The binder covered a surface of a VRR-NUC domain-containing protein from Bacillota where the C-terminal helix lies beside a strand, with loops at either end. Aliphatic and aromatic side chains mingled there with charged ones. The binder, a minibinder of 66 residues, met this surface with two helices.

Target sequence: MKAPSESAEQIELFRWAGYSRGKYPELELMHHIPNGGKRSEIEAARFKREGVLAGVSDIFLPVARGKYHGLYIEMKAQKGKVSDHQKWWIEEVTKQGYLAEVCYGWEMAKDVIVNYLEVTL

Starting binder sequence: DDDDEEEEKEIRKNKAKHMIKFLLRQFKRAAKAVLEEGSEGAAEKIRKLIRQLIKKIIKTLKKYLQ

Backbone model:
């Protein structure tokens, strides 16, 4: 398989974001929400008590544009699947006035972000 | 080499598909907002959105399928 991993796609997206801050200063606010990962049972219980929520998207741009309060991006590798928890999150934050999109690879994510920031479709 | 080239082509088609679906969703949401507003000039606003959608779809096809 020649397709990059989800992690590799996310790294490349943030590399692009770093290069592009001159043109889009708002990208300084874009960040990864580290909601997943392997954990001991003790760590998992603590994170749950600290408010970790299944399904929260990997990336958040807290920049308002048009009617949207911000942009959530769920990064996927080309063959990645959207879990039920991720679908739930996307649906719920959409109801709250956020744009939330599943992006297959960093190039799509870049295009979605640029469209969002330029207040075009 | 041929297998790699065909896999790359399929990946690019998949990227284009998902981007076009995103553009269609954005168009649908924007058009719905215009119609719910109900102001005069709704037809011209919708026409402008259609022009934007077509332009972006063409750009997407050129970018990902070239």
């Amino acid at each position: 398989m020649k397709a990059p991993s989800e992690s590799a796609e996310q790294i490349e997206l943030f590399r692009w974001a770093g290069y592009s801050r001159g043109k889009y200063p708002e990208l300084e606010l874009m960040h990864h929400i580290p909601n997943g990962g392997k954990r001991s049972e003790i760590e998992a219980a603590r994170f749950k008590r600290e408010g970790v929520l299944a399904g929260v998207s990997d990336i958040f741009l807290p920049v308002a544009r048009g009617k949207y309060h911000g942009l959530y991006i769920e990064m996927k590798a080309q063959k990645g699947k959207v879990s039920d928890h991720q679908k739930w999150w996307i649906e719920e934050v959409t109801k709250q006035g956020y744009l939330a999109e599943v992006c297959y690879g960093w190039e799509m994510a870049k295009d979605v972000i640029v469209n969002y920031l330029e207040v075009t479709l | 080499d041929d297998d790699d080239e065909e896999e790359e082509k399929e990946i690019r088609k998949n990227k284009a598909k998902h981007m076009i679906k995103f553009l269609l969703r954005q168009f649908k949401r924007a058009a719905k907002a215009v119609l719910e507003e109900g102001s005069e000039g709704a037809a011209e606003k919708i026409r402008k959105l259609i022009r934007q959608l077509i332009k972006k779809i063409i750009k997407t096809l050129k970018k990902y399928l070239q």

All structures and binding effects described here came from computation, not from measurement.

In the starting model, the binder's first helix supplied most of the interface. Its His18 lay against target Tyr104 and Met108, its Phe22 against Glu101, Val112 and Asn115, and its Gln26 against Leu99 and Leu121. From the second helix, Lys63 and Tyr64 reached target Asp111. Each variant was built on the baseline, the best design up to that point, and compared with it.

## Variant 1: M19L+R29N

Under M19L+R29N, the predicted affinity of the binder moved downward. In the baseline, binder Met19 had rested on target Asp111, and binder Arg29 had formed a salt bridge with Glu101. The variant could not be placed reliably on the target, so its contacts were unknown. A branched leucine might have fitted less well than the flexible methionine, and asparagine lacked the charge for a salt bridge, but the effects could not be separated. Neither edit was kept.

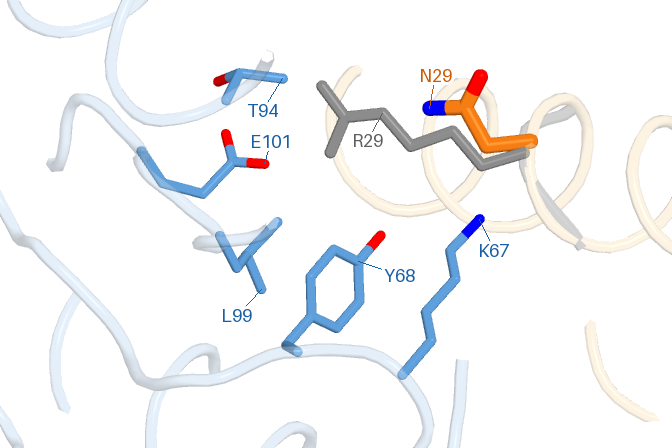
R29N overlaid on the baseline pose near target Lys67, Tyr68, Leu99 and Glu101, with the old side chain gray, the new one orange and target residues blue. Only one of the repeated predictions is pictured each time, with dashes for its possible hydrogen bonds; the text follows the consensus of the predictions, so the two can differ.

## Variant 2: F27A

F27A, in the binder's first helix, had a neutral influence on predicted binding. Phe27 had only grazed target Leu121, and alanine made no lasting contact. The ring apparently contributed little in this pose, despite its size. The baseline stayed unchanged.

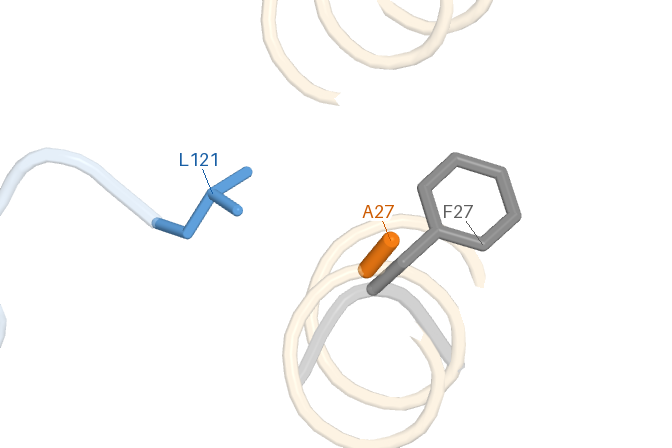
F27A beside target Leu121.

## Variant 3: H18R

The H18R variant was judged inconsequential for predicted binding. Arginine lay against target Tyr104 and Met108, as histidine had, probably because its long aliphatic stem could cover the same surface. Elsewhere, binder Arg29 gained contact with target Tyr68, while binder Tyr64 lost its hydrogen bond to the backbone of Glu107. His18 was retained.

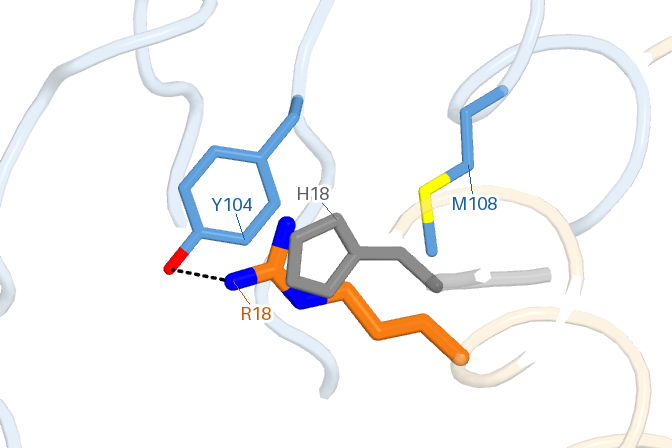
H18R with target Tyr104 and Met108.

## Variant 4: F22E+L23I

Once F22E+L23I was introduced, the binder was predicted to hold the target more loosely. Binder Phe22 had sat in the middle of the interface, while Leu23 had only brushed target Asn115 and Leu121. No dependable pose emerged for the variant. Glutamate in place of the ring would remove nonpolar surface and bring a negative charge near target Glu101, a plausible cause of the loss. The β-branched isoleucine, less suited to a helix than leucine, might also have contributed. Both edits were discarded.

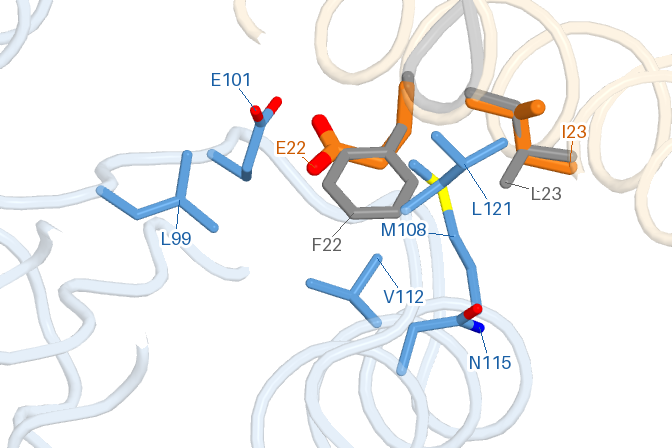
F22E+L23I overlaid on the baseline pose, with target Leu99, Glu101, Val112, Asn115 and Leu121.

## Variant 5: N14Q

Relative to the baseline, N14Q gave an equivalent binder in the prediction. Binder Asn14 had formed a hydrogen bond with Gln78 in a target loop, and the longer glutamine found no regular partner. Binder Lys15 and Met19 gained contact with target Met108 and Val112, respectively, and His18 bonded to the backbone of Val102, while Tyr64 released the backbone of Glu107. These exchanges may have cancelled out, and the edit was not kept.

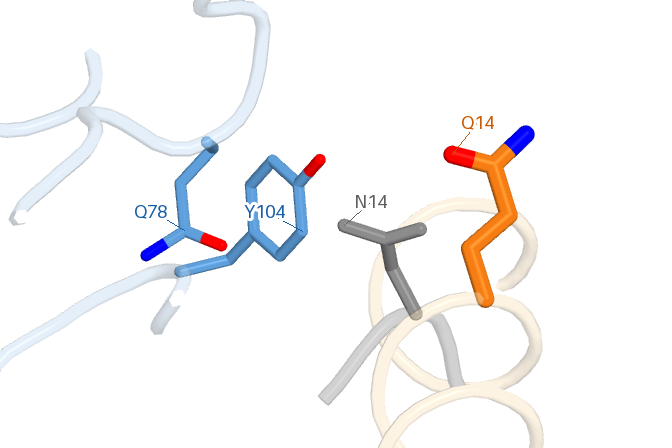
N14Q near target Gln78 and Tyr104.

## Variant 6: N14S

For N14S, the computed binding to the target was essentially unaltered. Serine also gave up the bond to target Gln78 without replacing it. Binder Ile11 gained contact with Lys79, and Lys15 with Tyr104 and Met108, whereas Tyr64 lost its bonds to Glu107 and Asp111. Since longer and shorter side chains were both tolerated, the Asn14 hydrogen bond seemed dispensable, as exposed bonds competing with water often are. The baseline stood.

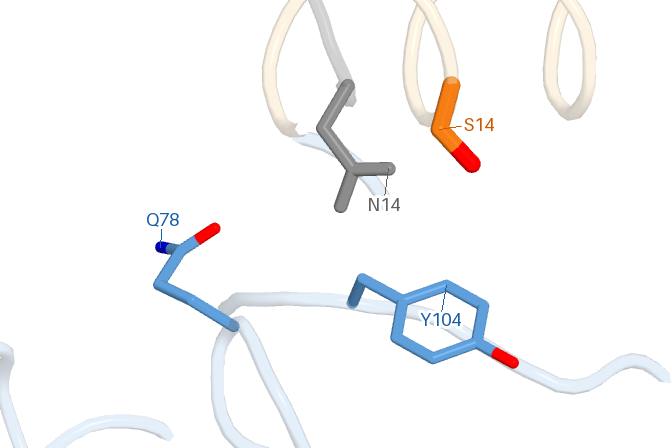
N14S near target Gln78 and Tyr104.

## Variant 7: H18Y

With H18Y, the modelled affinity fell. Histidine had fitted against target Tyr104 and Met108, but the tyrosine variant settled into no trustworthy pose. Because arginine had been accepted here, length alone was an unlikely cause. A broad, rigid ring may have been unable to adapt to a space that a flexible chain could follow. The edit was dropped.

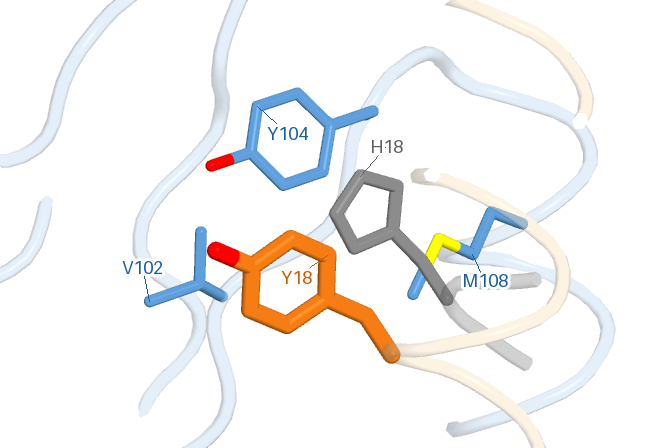
H18Y with target Val102, Tyr104 and Met108.

## Variant 8: Q26L

Q26L, in the binder's first helix, strongly favored predicted binding. Glutamine had lain against target Leu99 and Leu121. With leucine the pose shifted, and the new side chain nestled among Tyr68, Tyr116 and Val119. These aromatic and aliphatic neighbors probably suited leucine because it could be buried without the cost of stripping water from an amide.

The change extended along the interface. Binder Lys15 gained contact with target Tyr104 and hydrogen bonds to its backbone and to Gln78. Binder Ile11 left Gln78, Lys56 lost its bond to Thr120, and Tyr64 lost its bond to the Glu107 backbone. The large gain therefore belonged to a single edit, though perhaps not to its local contacts alone. This variant became the baseline.

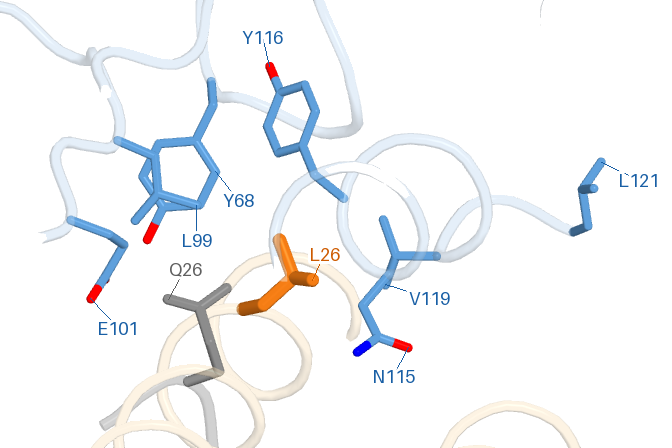
Q26L with target Tyr68, Leu99, Tyr116, Val119 and Leu121.

## Variant 9: A30Q

The A30Q variant proved inconsequential in the prediction. Binder Ala30 had scarcely reached target Val119, and glutamine made fuller contact with it. However, binder Phe27 lost its hold on that same valine, suggesting that one contact merely replaced another. Binder His18 also gained a bond to the Val102 backbone, while Lys15 no longer rested on Tyr104. Alanine was retained.

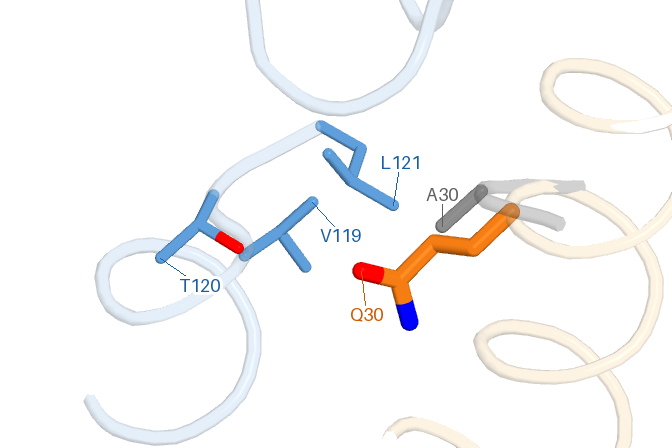
A30Q beside target Val119, Thr120 and Leu121.

## Variant 10: K15Q

With K15Q in place, the binder was expected to bind much as before. Glutamine preserved the lysine's hydrogen bond to the backbone of target Tyr104 and its contact with Met108. It gave up the bond to Gln78 and the packing against Tyr104, while binder Ile11 returned to Gln78. A positive charge thus appeared unnecessary here. The edit was not carried forward.

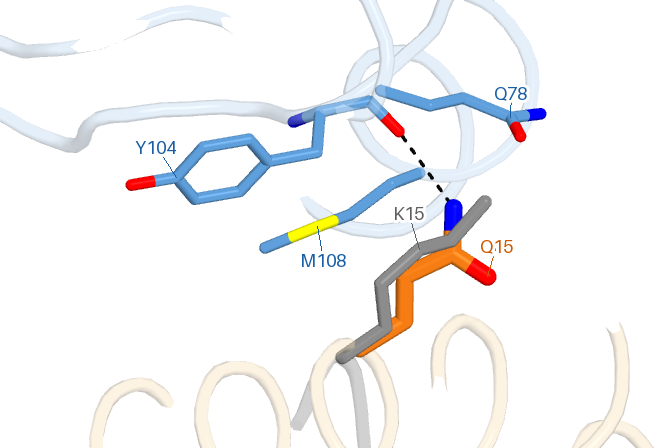
K15Q with target Gln78, Tyr104 and Met108.

## Variant 11: A33K

Compared with the baseline, A33K made a poorer predicted binder. Binder Ala33 had fitted against Lys67 in a target loop, whereas lysine only skimmed Gly66. A new salt bridge from binder Glu36 to Lys67 did not make up the difference. The long, positive side chain probably suited this close approach to another lysine less well than a methyl group did. Ala33 stayed.

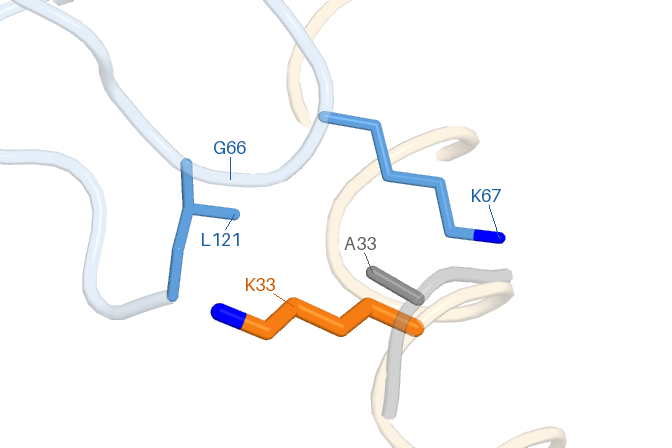
A33K near target Gly66, Lys67 and Leu121.

## Variant 12: Y64L

The computation for Y64L gave weaker binding. Tyr64, on the binder's second helix, had donated a hydrogen bond to target Asp111, and leucine made no persistent contact. Binder Met19 also lost contact with Met108, and Phe22 with Asn115. New bonds from binder His18 to Glu101 and the Val102 backbone, and contact between binder Leu49 and target Leu121, did not compensate.

Since the Asp111 bond had disappeared without penalty under N14S, in the earlier pose, its loss may not have been the whole explanation. The tyrosine might also have supported the neighboring packing. It was retained.

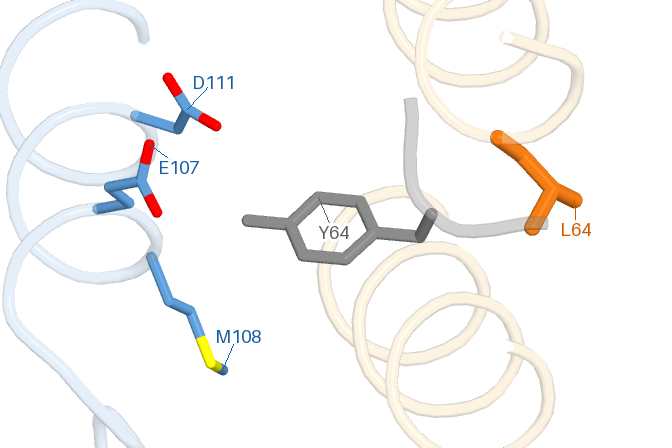
Y64L with target Glu107, Met108 and Asp111.

## Variant 13: F22M+Y64K

Under F22M+Y64K, the predicted affinity dropped sharply. Binder Phe22 had been surrounded by target Leu99, Glu101, Val112 and Asn115, and Tyr64 had bonded to Asp111. The variant yielded no credible pose. Methionine, although nonpolar, may have filled the site less well than a flat ring, and lysine evidently did not rescue binding through attraction to Asp111. Replacing Tyr64 alone had already been unfavorable, so the loss could not be assigned to position 22. Neither edit was kept.

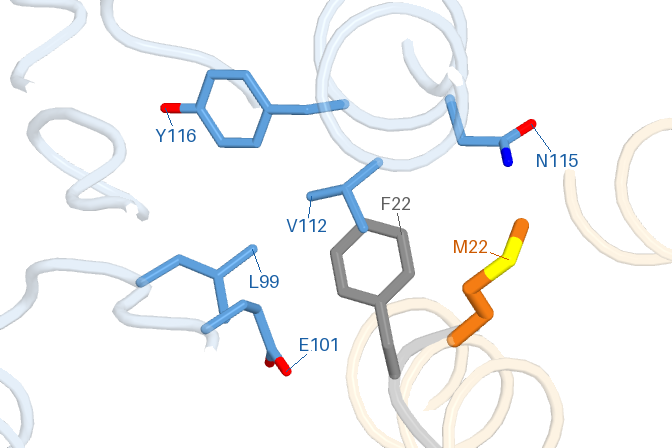
F22M overlaid on the baseline pose, with target Leu99, Glu101, Val112, Asn115 and Tyr116.

## Variant 14: I11F+N14M

I11F+N14M, toward the start of the binder's first helix, favored predicted binding. Ile11 had touched target Lys79, and Asn14 had lacked a stable partner in this baseline. Phe11 now lay against Gln78 and Tyr104, and Met14 also reached Tyr104. Binder Lys15 lost its hydrogen bonds to Gln78 and the Tyr104 backbone.

Covering the tyrosine ring with nonpolar side chains apparently outweighed those polar losses. Neither edit was tested alone, so the credit belonged to the pair, and both entered the baseline.

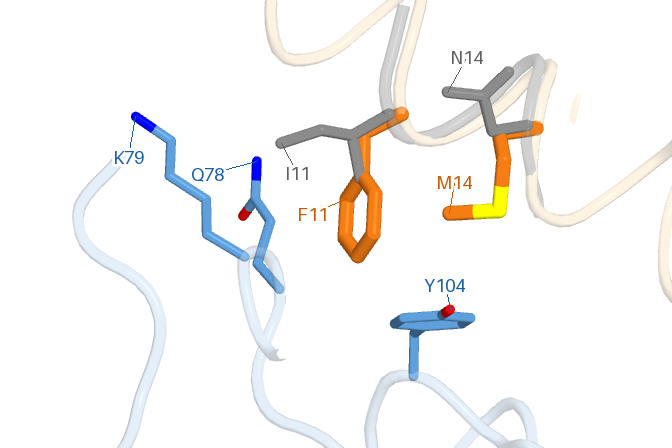
I11F+N14M with target Gln78, Lys79 and Tyr104.

## Variant 15: R29S

The R29S variant was predicted to be beneficial. By this stage, binder Arg29 no longer paired with target Glu101, but lay against Lys67 and Tyr68 and bonded to the Lys67 backbone. Serine kept that bond and the Tyr68 contact. Binder Ala33 gained contact with Gly66, and Glu36 packed against Lys67 and formed a salt bridge with it, although Leu26 lost contact with Tyr68.

Removing a bulky cation beside Lys67 probably let the helix settle against the loop. The earlier R29N had come with another edit and preceded the shift in pose, so it offered no direct comparison. R29S was carried forward.

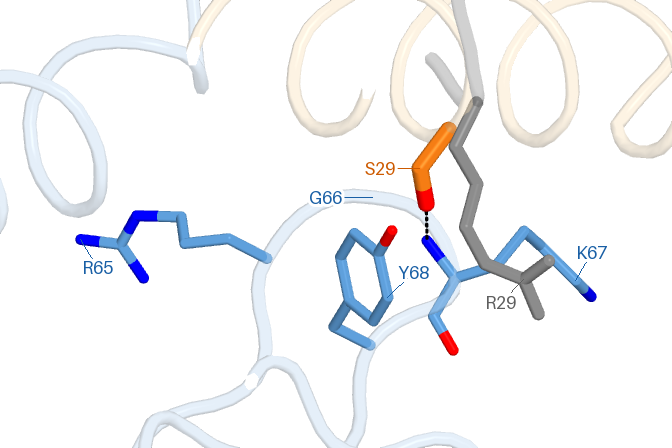
R29S with target Arg65, Gly66, Lys67 and Tyr68.

## Variant 16: K32E

Once K32E was introduced, the modelled binder held the target about as before. Both lysine and glutamate made only glancing contact with target Lys67. The charge reversal might have offered attraction, but no salt bridge appeared, and the position was probably too peripheral to matter. The baseline was unchanged.

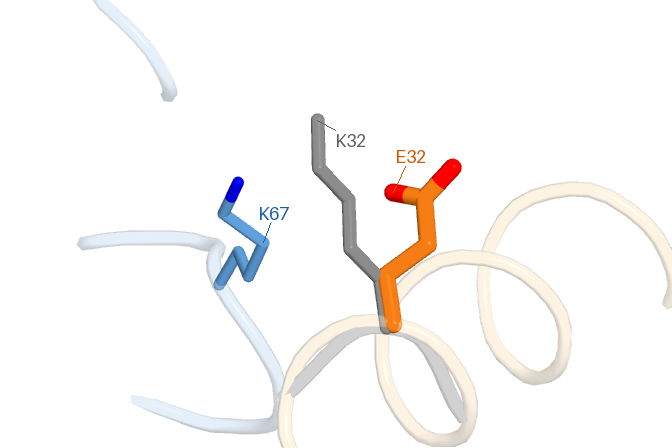
K32E beside target Lys67.

## Variant 17: A30Q

Relative to the updated baseline, A30Q again gave an equivalent predicted binder. Alanine had lightly touched target Gly66 and Val119. Glutamine bonded to the Gly66 backbone and lay against Val119, while binder Leu26 gained contact with Asn115. The added contacts did not explain the unchanged outcome, and the edit was not kept.

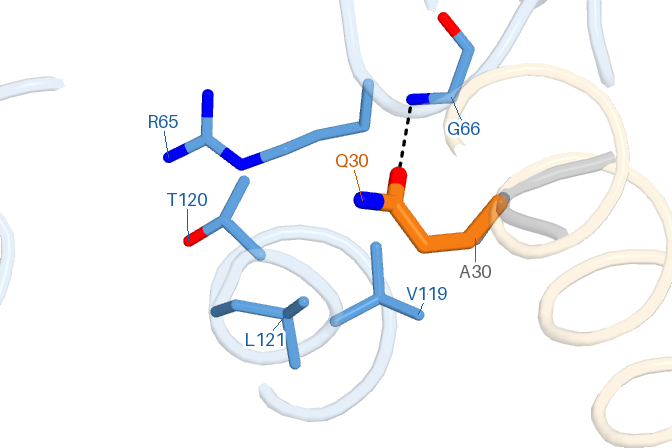
A30Q with target Arg65, Gly66 and Val119.

## The resulting design

The best design carried I11F+N14M+Q26L+R29S. It was predicted to bind far better than the starting design, with a confidently modelled interface.

Final binder sequence: DDDDEEEEKEFRKMKAKHMIKFLLRLFKSAAKAVLEEGSEGAAEKIRKLIRQLIKKIIKTLKKYLQ

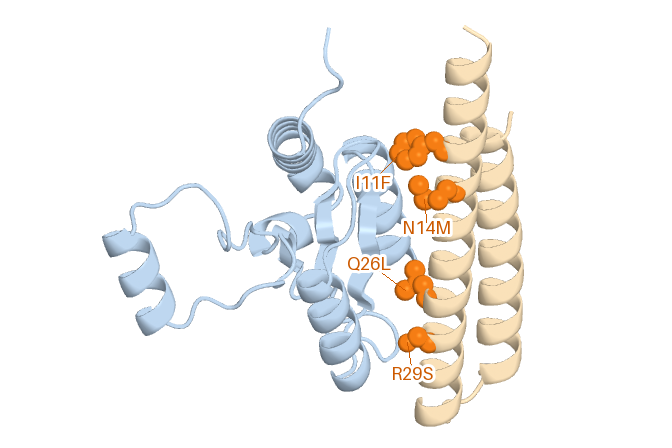
The final complex, with the target pale blue, the binder pale orange and the side chains that differ from the start as orange spheres.

## What the target favored

The predictions favored a first helix with a largely nonpolar face. Leucine at binder position 26, against target Tyr116 and Val119, gave the clearest gain. Phe11 and Met14 together covered target Tyr104. Between these sites, Met19 lay over Met108, Asp111 and Val112, and Phe22 spanned the target's strand and helix. Both appeared worth preserving, although they were only ever replaced alongside other edits. Position 18 accepted histidine or arginine against Met108.

Beside the target's Gly66–Tyr68 loop, the models preferred small side chains, serine at 29 and alanine at 33, with binder Glu36 pairing with Lys67. On the second helix, they favored keeping Tyr64 next to target Asp111. Salt bridges from binder Glu7, Arg25, Lys56 and Lys63 bordered the interface, but their value went untested.

The predictions argued against long cations at 29 or 33 beside target Lys67, tyrosine at 18, leucine at 64 and, less certainly, any replacement of Phe22. Polar substitutions at 14, 15, 30 and 32 made little difference, so an extra hydrogen bond or a complementary charge at the rim was not enough by itself to improve predicted binding.